The target was a carboxyltransferase domain-containing protein. Its site was a surface of strands and loops, where aliphatic and aromatic side chains lay among glycines, prolines and a few charged residues.

Target sequence: MSRRILPSGRAALLVECDDLDDVLALHDALDASAPDGLVELVPAARTVLVAVDPRRLPLESAASWIRRASSSSTDASDRMDAAASAEPVVVRVRYDGEDLAAVAAELGLVVDDLVARHTAARWRVAFIGFAPGFAYLVGGSPTDWPFEVRRLAAPRTRVPAGAVGLAGGFSGAYPRESPGGWRLIGRTDAPLWDASAQPPALLAPGTRVRFAAVGP

Starting sequence of the 69-residue minibinder: SDDDPEEDPEKIKKRLKRFAKGEVTIEELKKSKNPFYRFVAEYVEYMLKKGVKDYRSLVLHQSDIFVKI

Here is the predicted structure of the unmutated complex.
């Protein structure tokens, strides 16, 4: 695994990673040892953008910090153990999604089994993409979530805010009304993006998440 | 085409690239008829308040997953 640290303007570095697992490992290591002057860590599918205040954290110091954090596998393991013991963010879901029955059938499950698997899985926010506040959730392991779900062939022009969906190996929820091709299994009233909140995103990268079924 | 509810990924990439170059303004995003771009404008305003100077590149990097997941 090799990582390249590239400049991104005068106030950020872009770290190129080999794959999503490498992104997650790097994000954990950086989050565990974040210095003063870090403004934001922004993971994507193969990169981590490291935004800084260069008056407080010069870019050369940030690059050195990234290299040190990257090489400390023992510290990352200790951090992962501590994070695994922390309580997850619970997202309450009414499992009444338009595609729920079709997805269950395609996976060879009855609906109640799909819901049980979705709520039992230990989800984690891998990155924000598609739209601001749209968290891509991955299961902790294949035993948590072994399923792959194909997107709609003809995506919807208007998916309502709070819609909970599946696409590929991901779960996620739409923060606002938007177009979307994810298979919809439920809905949530959770405030996924609130511009007046600090932070505005409920589900930030690295957050551990559990879904909890709620009744009609 | 209007039948793509996720927006055409190439159209999205092109408009966000133009935004990164400064050819599209935050006000244009805020007034877009497309709710996706209005939502991006809210995110940009938050990042500005937080002090992220290179917010245009940040928006582009967040959109890079439009290419096949």
């Amino acid at each position: 695994m090799s990582r390249r640290i590239l400049p991104s303007g005068r106030a950020a570095l872009l770290v190129e990673c080999d794959d999503l697992d490498d992104v997650l490992a790097l994000h954990d290591a950086l989050d565990a040892s974040a210095p003063d002057g870090l403004v934001e860590l922004v993971p994507a599918a193969r990169t981590v953008l490291v935004a800084v205040d260069p008056r407080r954290l010069p870019l050369e110091s940030a690059a050195s910090w990234i290299r040190r954090a990257s090489s400390s596998s023992t510290d990352a393991s200790d951090r992962m153990d501590a994070a695994a013991s922390a309580e997850p963010v619970v997202v309450r879901v009414r499992y009444d999604g338009e595609d729920l029955a079709a997805v269950a059938a395609e996976l060879g499950l009855v609906v109640d089994d799909l819901v049980a698997r979705h709520t039992a899985a230990r989800w984690r926010v891998a990155f924000i993409g598609f739209a601001p506040g749209f968290a891509y959730l991955v299961g902790g392991s294949p035993t948590d979530w072994p399923f792959e779900v194909r997107r709609l062939a003809a995506p919807r022009t208007r998916v309502p805010a709070g819609a909970v969906g599946l696409a590929g190996g991901f779960s996620g929820a739409y923060p606002r009304e938007s177009p979307g091709g994810w298979r919809l299994i439920g809905r949530t009233d959770a405030p996924l993006w609130d511009a007046s909140a600090q932070p505005p995103a409920l589900l930030a990268p690295g957050t551990r998440v559990r879904f909890a079924a709620v009744g009609p | 085409s209007d039948d793509d509810p996720e927006e055409d990924p190439e159209k999205i990439k092109k408009r966000l690239k133009r935004f990164a170059k400064g050819e599209v303004t935050i006000e244009e995003l805020k007034k877009s008829k497309n709710p996706f771009y209005r939502f991006v404008a809210e995110y940009v305003e938050y990042m500005l308040k937080k002090g992220v100077k290179d917010y245009r590149s940040l928006v582009l990097h967040q959109s890079d997953i439009f290419v096949k997941i």

All structures and binding outcomes described here were computed predictions, and none was measured in an experiment.

The first variant made two loop replacements, D54Q and I69W, which together were not predicted to alter binding. Neither it nor the starting design could be placed on the target with confidence, so there were no dependable contacts to compare. The start remained the parent sequence, meaning the best design so far and the basis for the next variant.

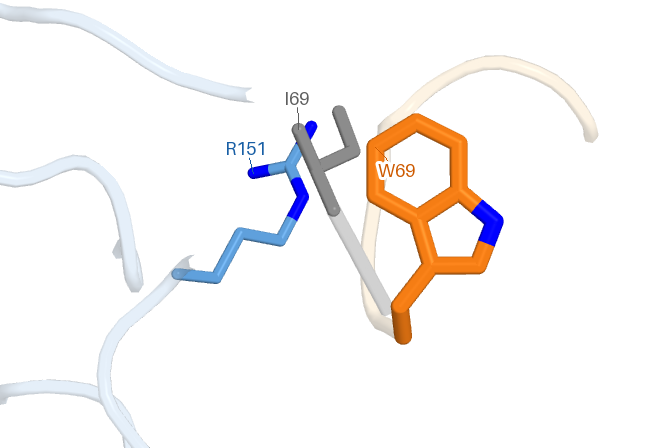
I69W near target Arg151, with the old binder laid onto the new pose, the old side chain in gray, the new one in orange and the target in blue. Here and below, any dashes link polar atoms that lie close in one sampled model; the text follows the consensus of the predictions, so the two can differ.

The pair P5R and F66W left the predicted strength of the interaction about where it was. Binder Trp66, in helix 4, lay along the target stretch from Ile128 to Pro132 and formed a main-chain hydrogen bond with the backbone of Phe130, while binder Arg5, in a loop, found no consistent partner. These contacts did not explain the lack of improvement, and neither replacement was kept.

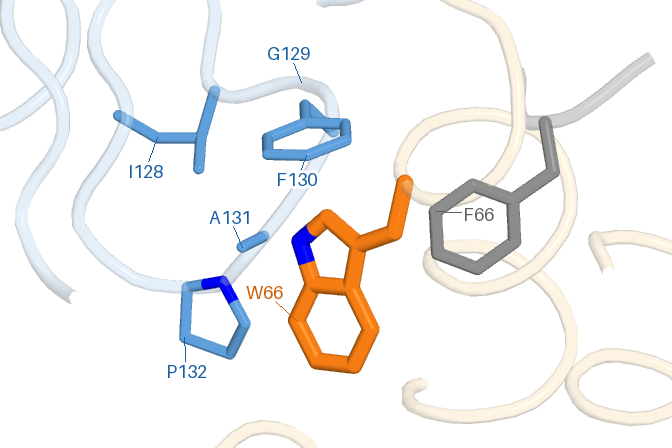
F66W beside target Ile128 through Pro132, with the old binder laid onto the new pose.

The binder with Q62M, in helix 4, was expected to bind about as avidly as the parent sequence. Exchanging a polar amide for a flexible hydrophobic chain left its placement uncertain, so the variant said little about this position and was set aside.

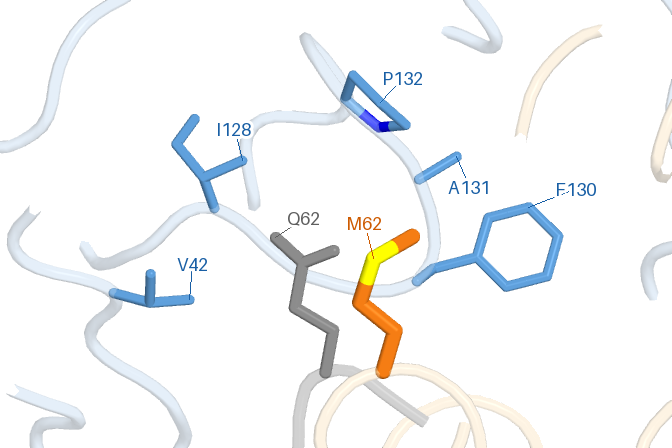
Q62M with target Val42, Ile128, Phe130, Ala131 and Pro132.

The E7Y variant looked like a better binder than the parent sequence in the predictions. The design with Glu7 had no reliable placement, whereas Tyr7, in the binder's N-terminal loop, rested against target Pro179. Aromatic rings often stack well on proline, which may have helped the binder settle, although removing a negative charge could also have mattered. E7Y was carried forward.

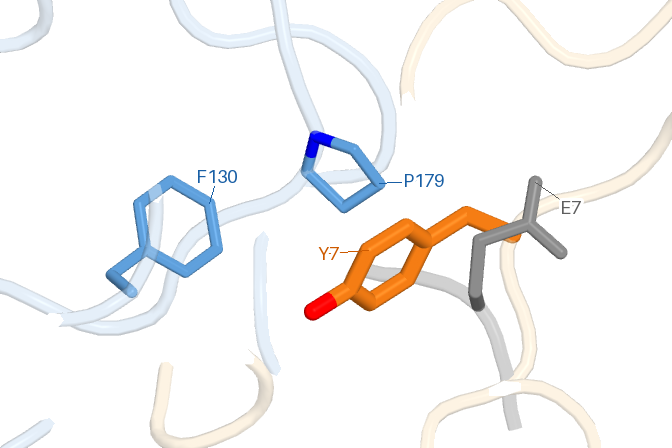
E7Y with target Phe130 and Pro179, the old binder laid onto the new pose.

In this new parent, F39N in helix 3 boosted predicted binding. Binder Phe39 had contacted target Ala131, Pro132, Pro175, Arg176 and Trp193. The smaller Asn39 sat against Phe130 and Ala131 and formed a hydrogen bond with Arg176, which suggested that a compact polar partner for the arginine suited this spot better than a broad ring.

Elsewhere, binder Glu42 met target Pro132, binder Asp54 hydrogen-bonded to the backbone of target Ala11, and the backbone of binder Ile69 traded a bond with target Arg151 for one with Gly181. Some of the gain may have come from these adjustments. F39N joined E7Y in the parent sequence.

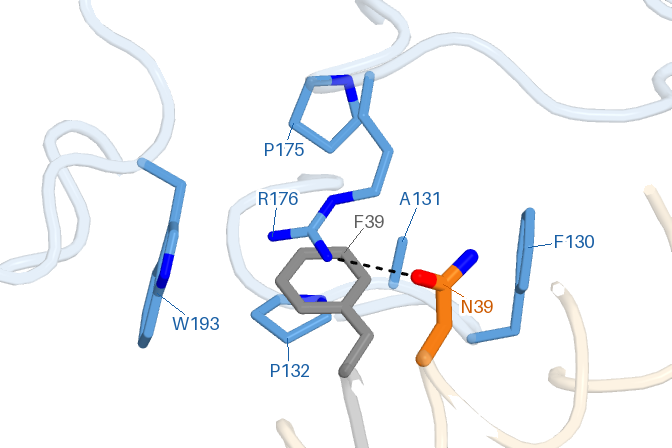
F39N among target Phe130, Ala131, Pro132, Pro175, Arg176 and Trp193.

The thing to know about Q62F was that it weakened the modelled interaction. Binder Gln62 had only brushed target Val42, Pro43, Ala44 and Ile128, while Phe62 pressed against Val42 and Phe130. Closer hydrophobic contact would ordinarily be expected to help, so the contacts alone did not account for the loss. Gln62 was retained.

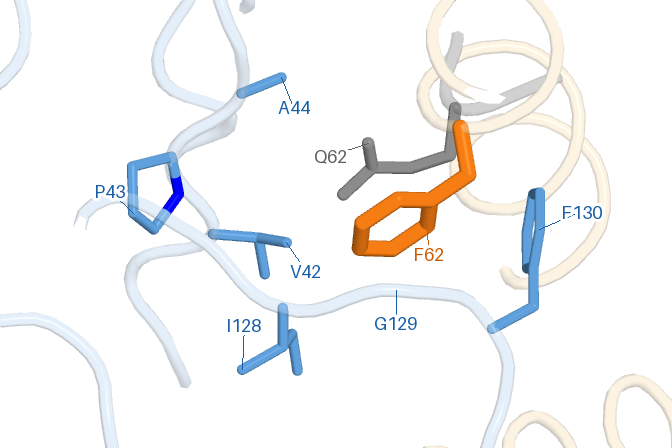
Q62F with target Val42 through Ala44 and Ile128 through Phe130.

The binder with N39F and D54K was predicted to bind far less avidly than the parent sequence. In the parent, Asn39 bonded to target Arg176, and loop residue Asp54 lay against target Gly9 and bonded to the backbone of Ala11. The variant no longer took up a dependable position. Both new side chains lacked a hydrogen-bond acceptor, and lysine also reversed a charge, but the pair could not show how much each replacement cost. Both were dropped.

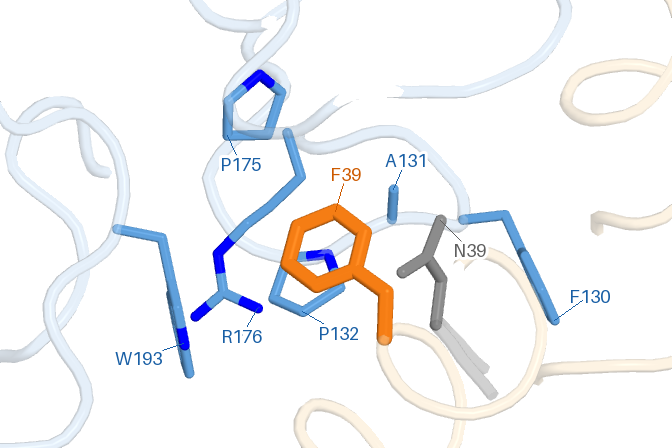
N39F with target Phe130, Ala131, Pro132, Pro175, Arg176 and Trp193.

The variant combining H61F and Q62L in helix 4 looked, as modelled, like a worse binder than the parent sequence. Binder Phe61 contacted target Leu14 just as His61 had. Binder Leu62 grazed target Val42 and Ala44, without glutamine's light contacts to Pro43 and Ile128. Binder Tyr7 regained its contact with target Pro179, which had lapsed in the parent. The helix seemed to have given up polar groups for little extra packing, though neither replacement could be blamed alone, and neither was kept.

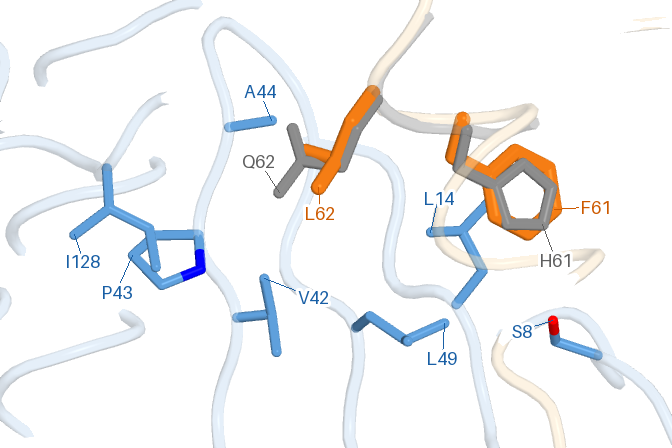
H61F and Q62L with target residues including Leu14, Val42, Pro43, Ala44 and Ile128.

In the same parent, N39L reduced predicted binding. Binder Leu39 leaned on target Pro132, Arg176 and Trp193, giving up asparagine's contacts with Phe130 and Ala131 and its hydrogen bond to Arg176. A new bond from binder Gln62 to the backbone of target Ile128 evidently did not compensate. Leucine is close to asparagine in shape, so the result pointed to the amide's polarity as the useful feature. Asn39 stayed.

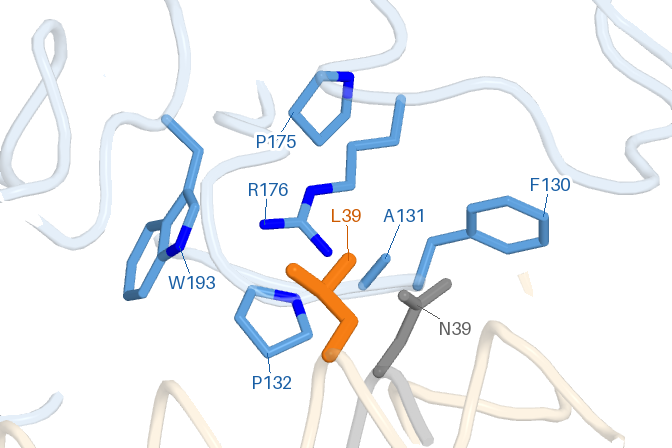
N39L with target Phe130, Ala131, Pro132, Pro175, Arg176 and Trp193.

Taken together, H61S and F66W left the computed interaction about as strong as before. Binder Ser61 only skimmed target Leu14, Ala44 and Thr47, where histidine had sat firmly on Leu14. Binder Trp66 kept phenylalanine's contacts with target Gly129 and Phe130 and added a hydrogen bond to the Gly129 backbone, while binder Lys50 lost its packing against target Glu40. Gains and losses may have cancelled, or each may have mattered little. The parent sequence was unchanged.

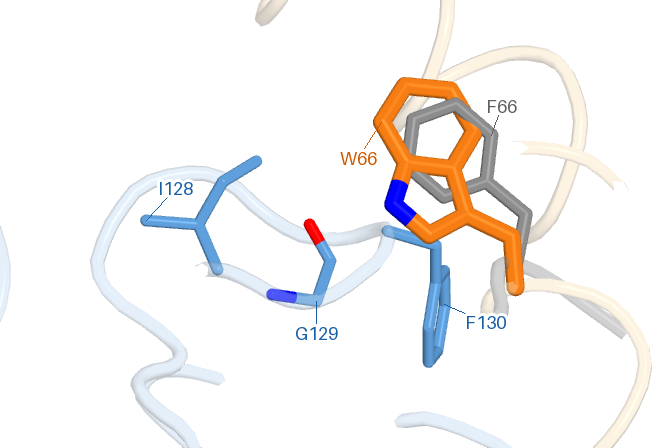
F66W beside target Ile128, Gly129 and Phe130.

The binder with Y43D, in helix 3, was expected to bind far less avidly than the parent sequence. Binder Tyr43 had rested on target Ile128, and with Asp43 the complex had no well-defined arrangement. A short, charged side chain probably could not cover this hydrophobic surface and would have been costly to bury there. Tyr43 was kept.

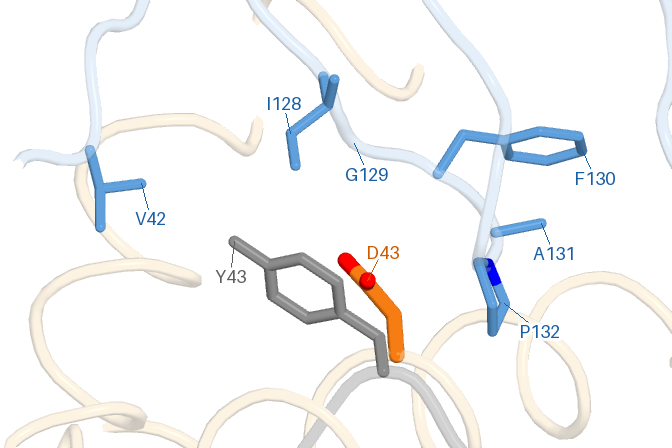
Y43D with target Val42 and Ile128 through Pro132.

The variant carrying I65T and F66I in helix 4 came out as a better predicted binder than the parent sequence. Binder Ile65 had contacted target Ala44, Phe127 and Tyr136. Thr65 kept Phe127, lay against Ala45 and hydrogen-bonded to its backbone, a dual role suited to a side chain with both a methyl and a hydroxyl. Binder Ile66 covered target Gly129 and Phe130, as phenylalanine had.

Binder Asp54, Val59 and Gln62 also gained packing against target Ala11, Phe130 and Val42, respectively. In exchange, binder Val52 left target Glu40, and binder Glu42 and Ile69 lost their hydrogen bonds to target Trp193 and Gly181. The new bond at Thr65 was a plausible contributor, but the credit belonged to the pair, and both replacements were carried forward.

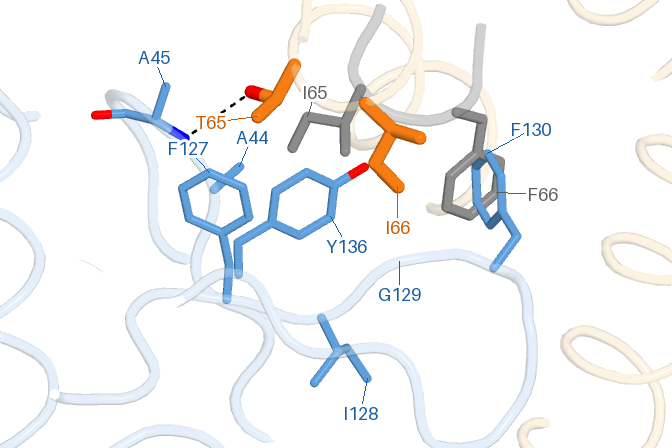
I65T and F66I with target Ala44, Ala45, Phe127 through Phe130, and Tyr136.

In this binder, N39F on its own greatly reduced predicted binding. Binder Phe39 still touched target Phe130 and Ala131 and also lay against Arg176 and Ser178, but the hydrogen bond to Arg176 was gone. Together with the earlier phenylalanine and leucine results, this supported the inference that nonpolar contact was a poor substitute for that bond. The replacement was rejected.

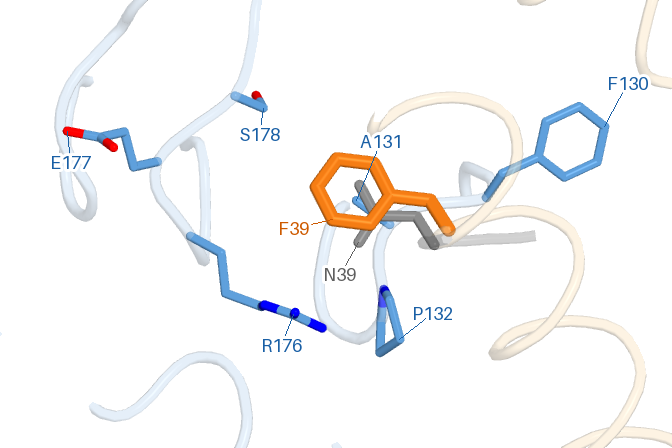
N39F between target Phe130 through Pro132 and Arg176 through Ser178.

The combination of K53L and T65M sharply weakened the modelled interaction. Binder Lys53, in a loop, had rested on target Ala11, close to the like charge of Arg55. Leucine removed that possible repulsion but scarcely reached Ala11. Binder Met65 kept contact with target Ala45 and Phe127 but lacked threonine's hydrogen bond.

Binder Asp54 shifted its packing from target Ala11 to Ser8, and binder Gln62 and Ile69 lost theirs with target Val42 and Phe127. Binder Tyr7 and Val52 returned to target Pro179 and Glu40. The missing bond and looser packing may both have contributed, but the two replacements were not tested separately. Neither was kept.

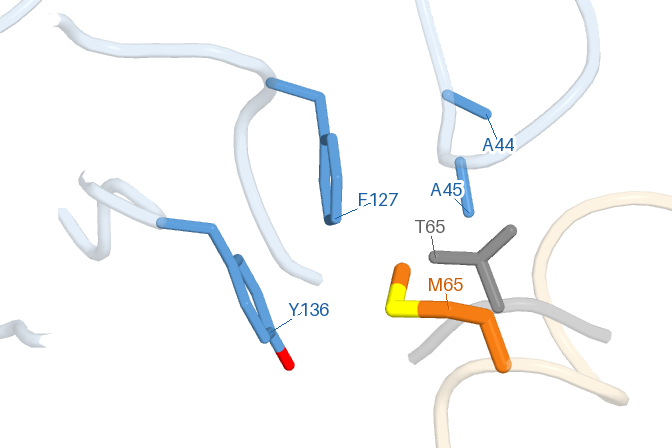
T65M with target Ala44, Ala45, Phe127 and Tyr136.

The binder with Y7F was predicted to bind about as avidly as the parent sequence. In that parent, Tyr7 had no persistent contact with the target, and Phe7 made only a glancing one with target Arg151. The hydroxyl therefore seemed dispensable at this stage. Tyr7 remained.

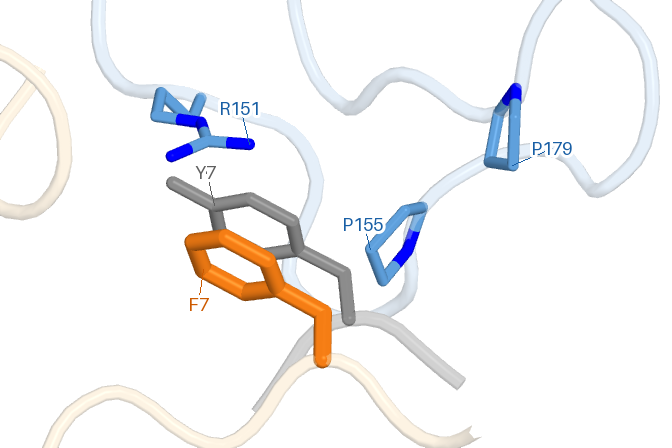
Y7F with target Arg151, Pro155 and Pro179.

The best design overall carried E7Y, F39N, I65T and F66I. It was predicted to bind far better than the start, with a confidently modelled interface.

Final sequence: SDDDPEYDPEKIKKRLKRFAKGEVTIEELKKSKNPFYRNVAEYVEYMLKKGVKDYRSLVLHQSDTIVKI

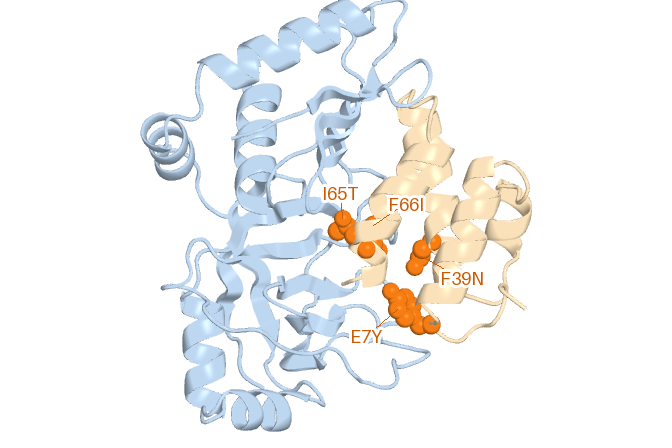
The whole final complex, with the target in pale blue, the binder in pale orange and the side chains that differ from the start as orange spheres.

The predictions favored a binder that gathered helices 3 and 4 around target Phe130, using Phe36, Asn39, Val40, Tyr43, Val59, Gln62, Ser63 and Ile66. Further hydrophobic contacts extended this core: binder Tyr46 on target Trp193 and Pro200, binder Leu58 on target Val42 and Leu49, and binder Ile69 among target Phe127, Tyr136, Phe170 and Trp182. Binder Glu42 and Lys50 formed salt bridges with target Arg176 and Glu40. Many of these positions were never varied, so their roles rested on the modelled structure alone.

The clearest predicted preferences in the binder were for a small polar amide at position 39, facing target Arg176, and for tyrosine over aspartate at 43. Threonine at 65 and isoleucine at 66 were favored as a pair. Tyrosine improved on glutamate at 7, and phenylalanine later served equally well, although this position ended with little contact. The predictions argued against hydrophobic residues at 39, an acid at 43 and phenylalanine at 62. Less certainly, since the evidence came from paired replacements, they also favored keeping Lys53 and Asp54 beside target Ala11 and preserving the hydrogen bond from binder Thr65 to the target backbone.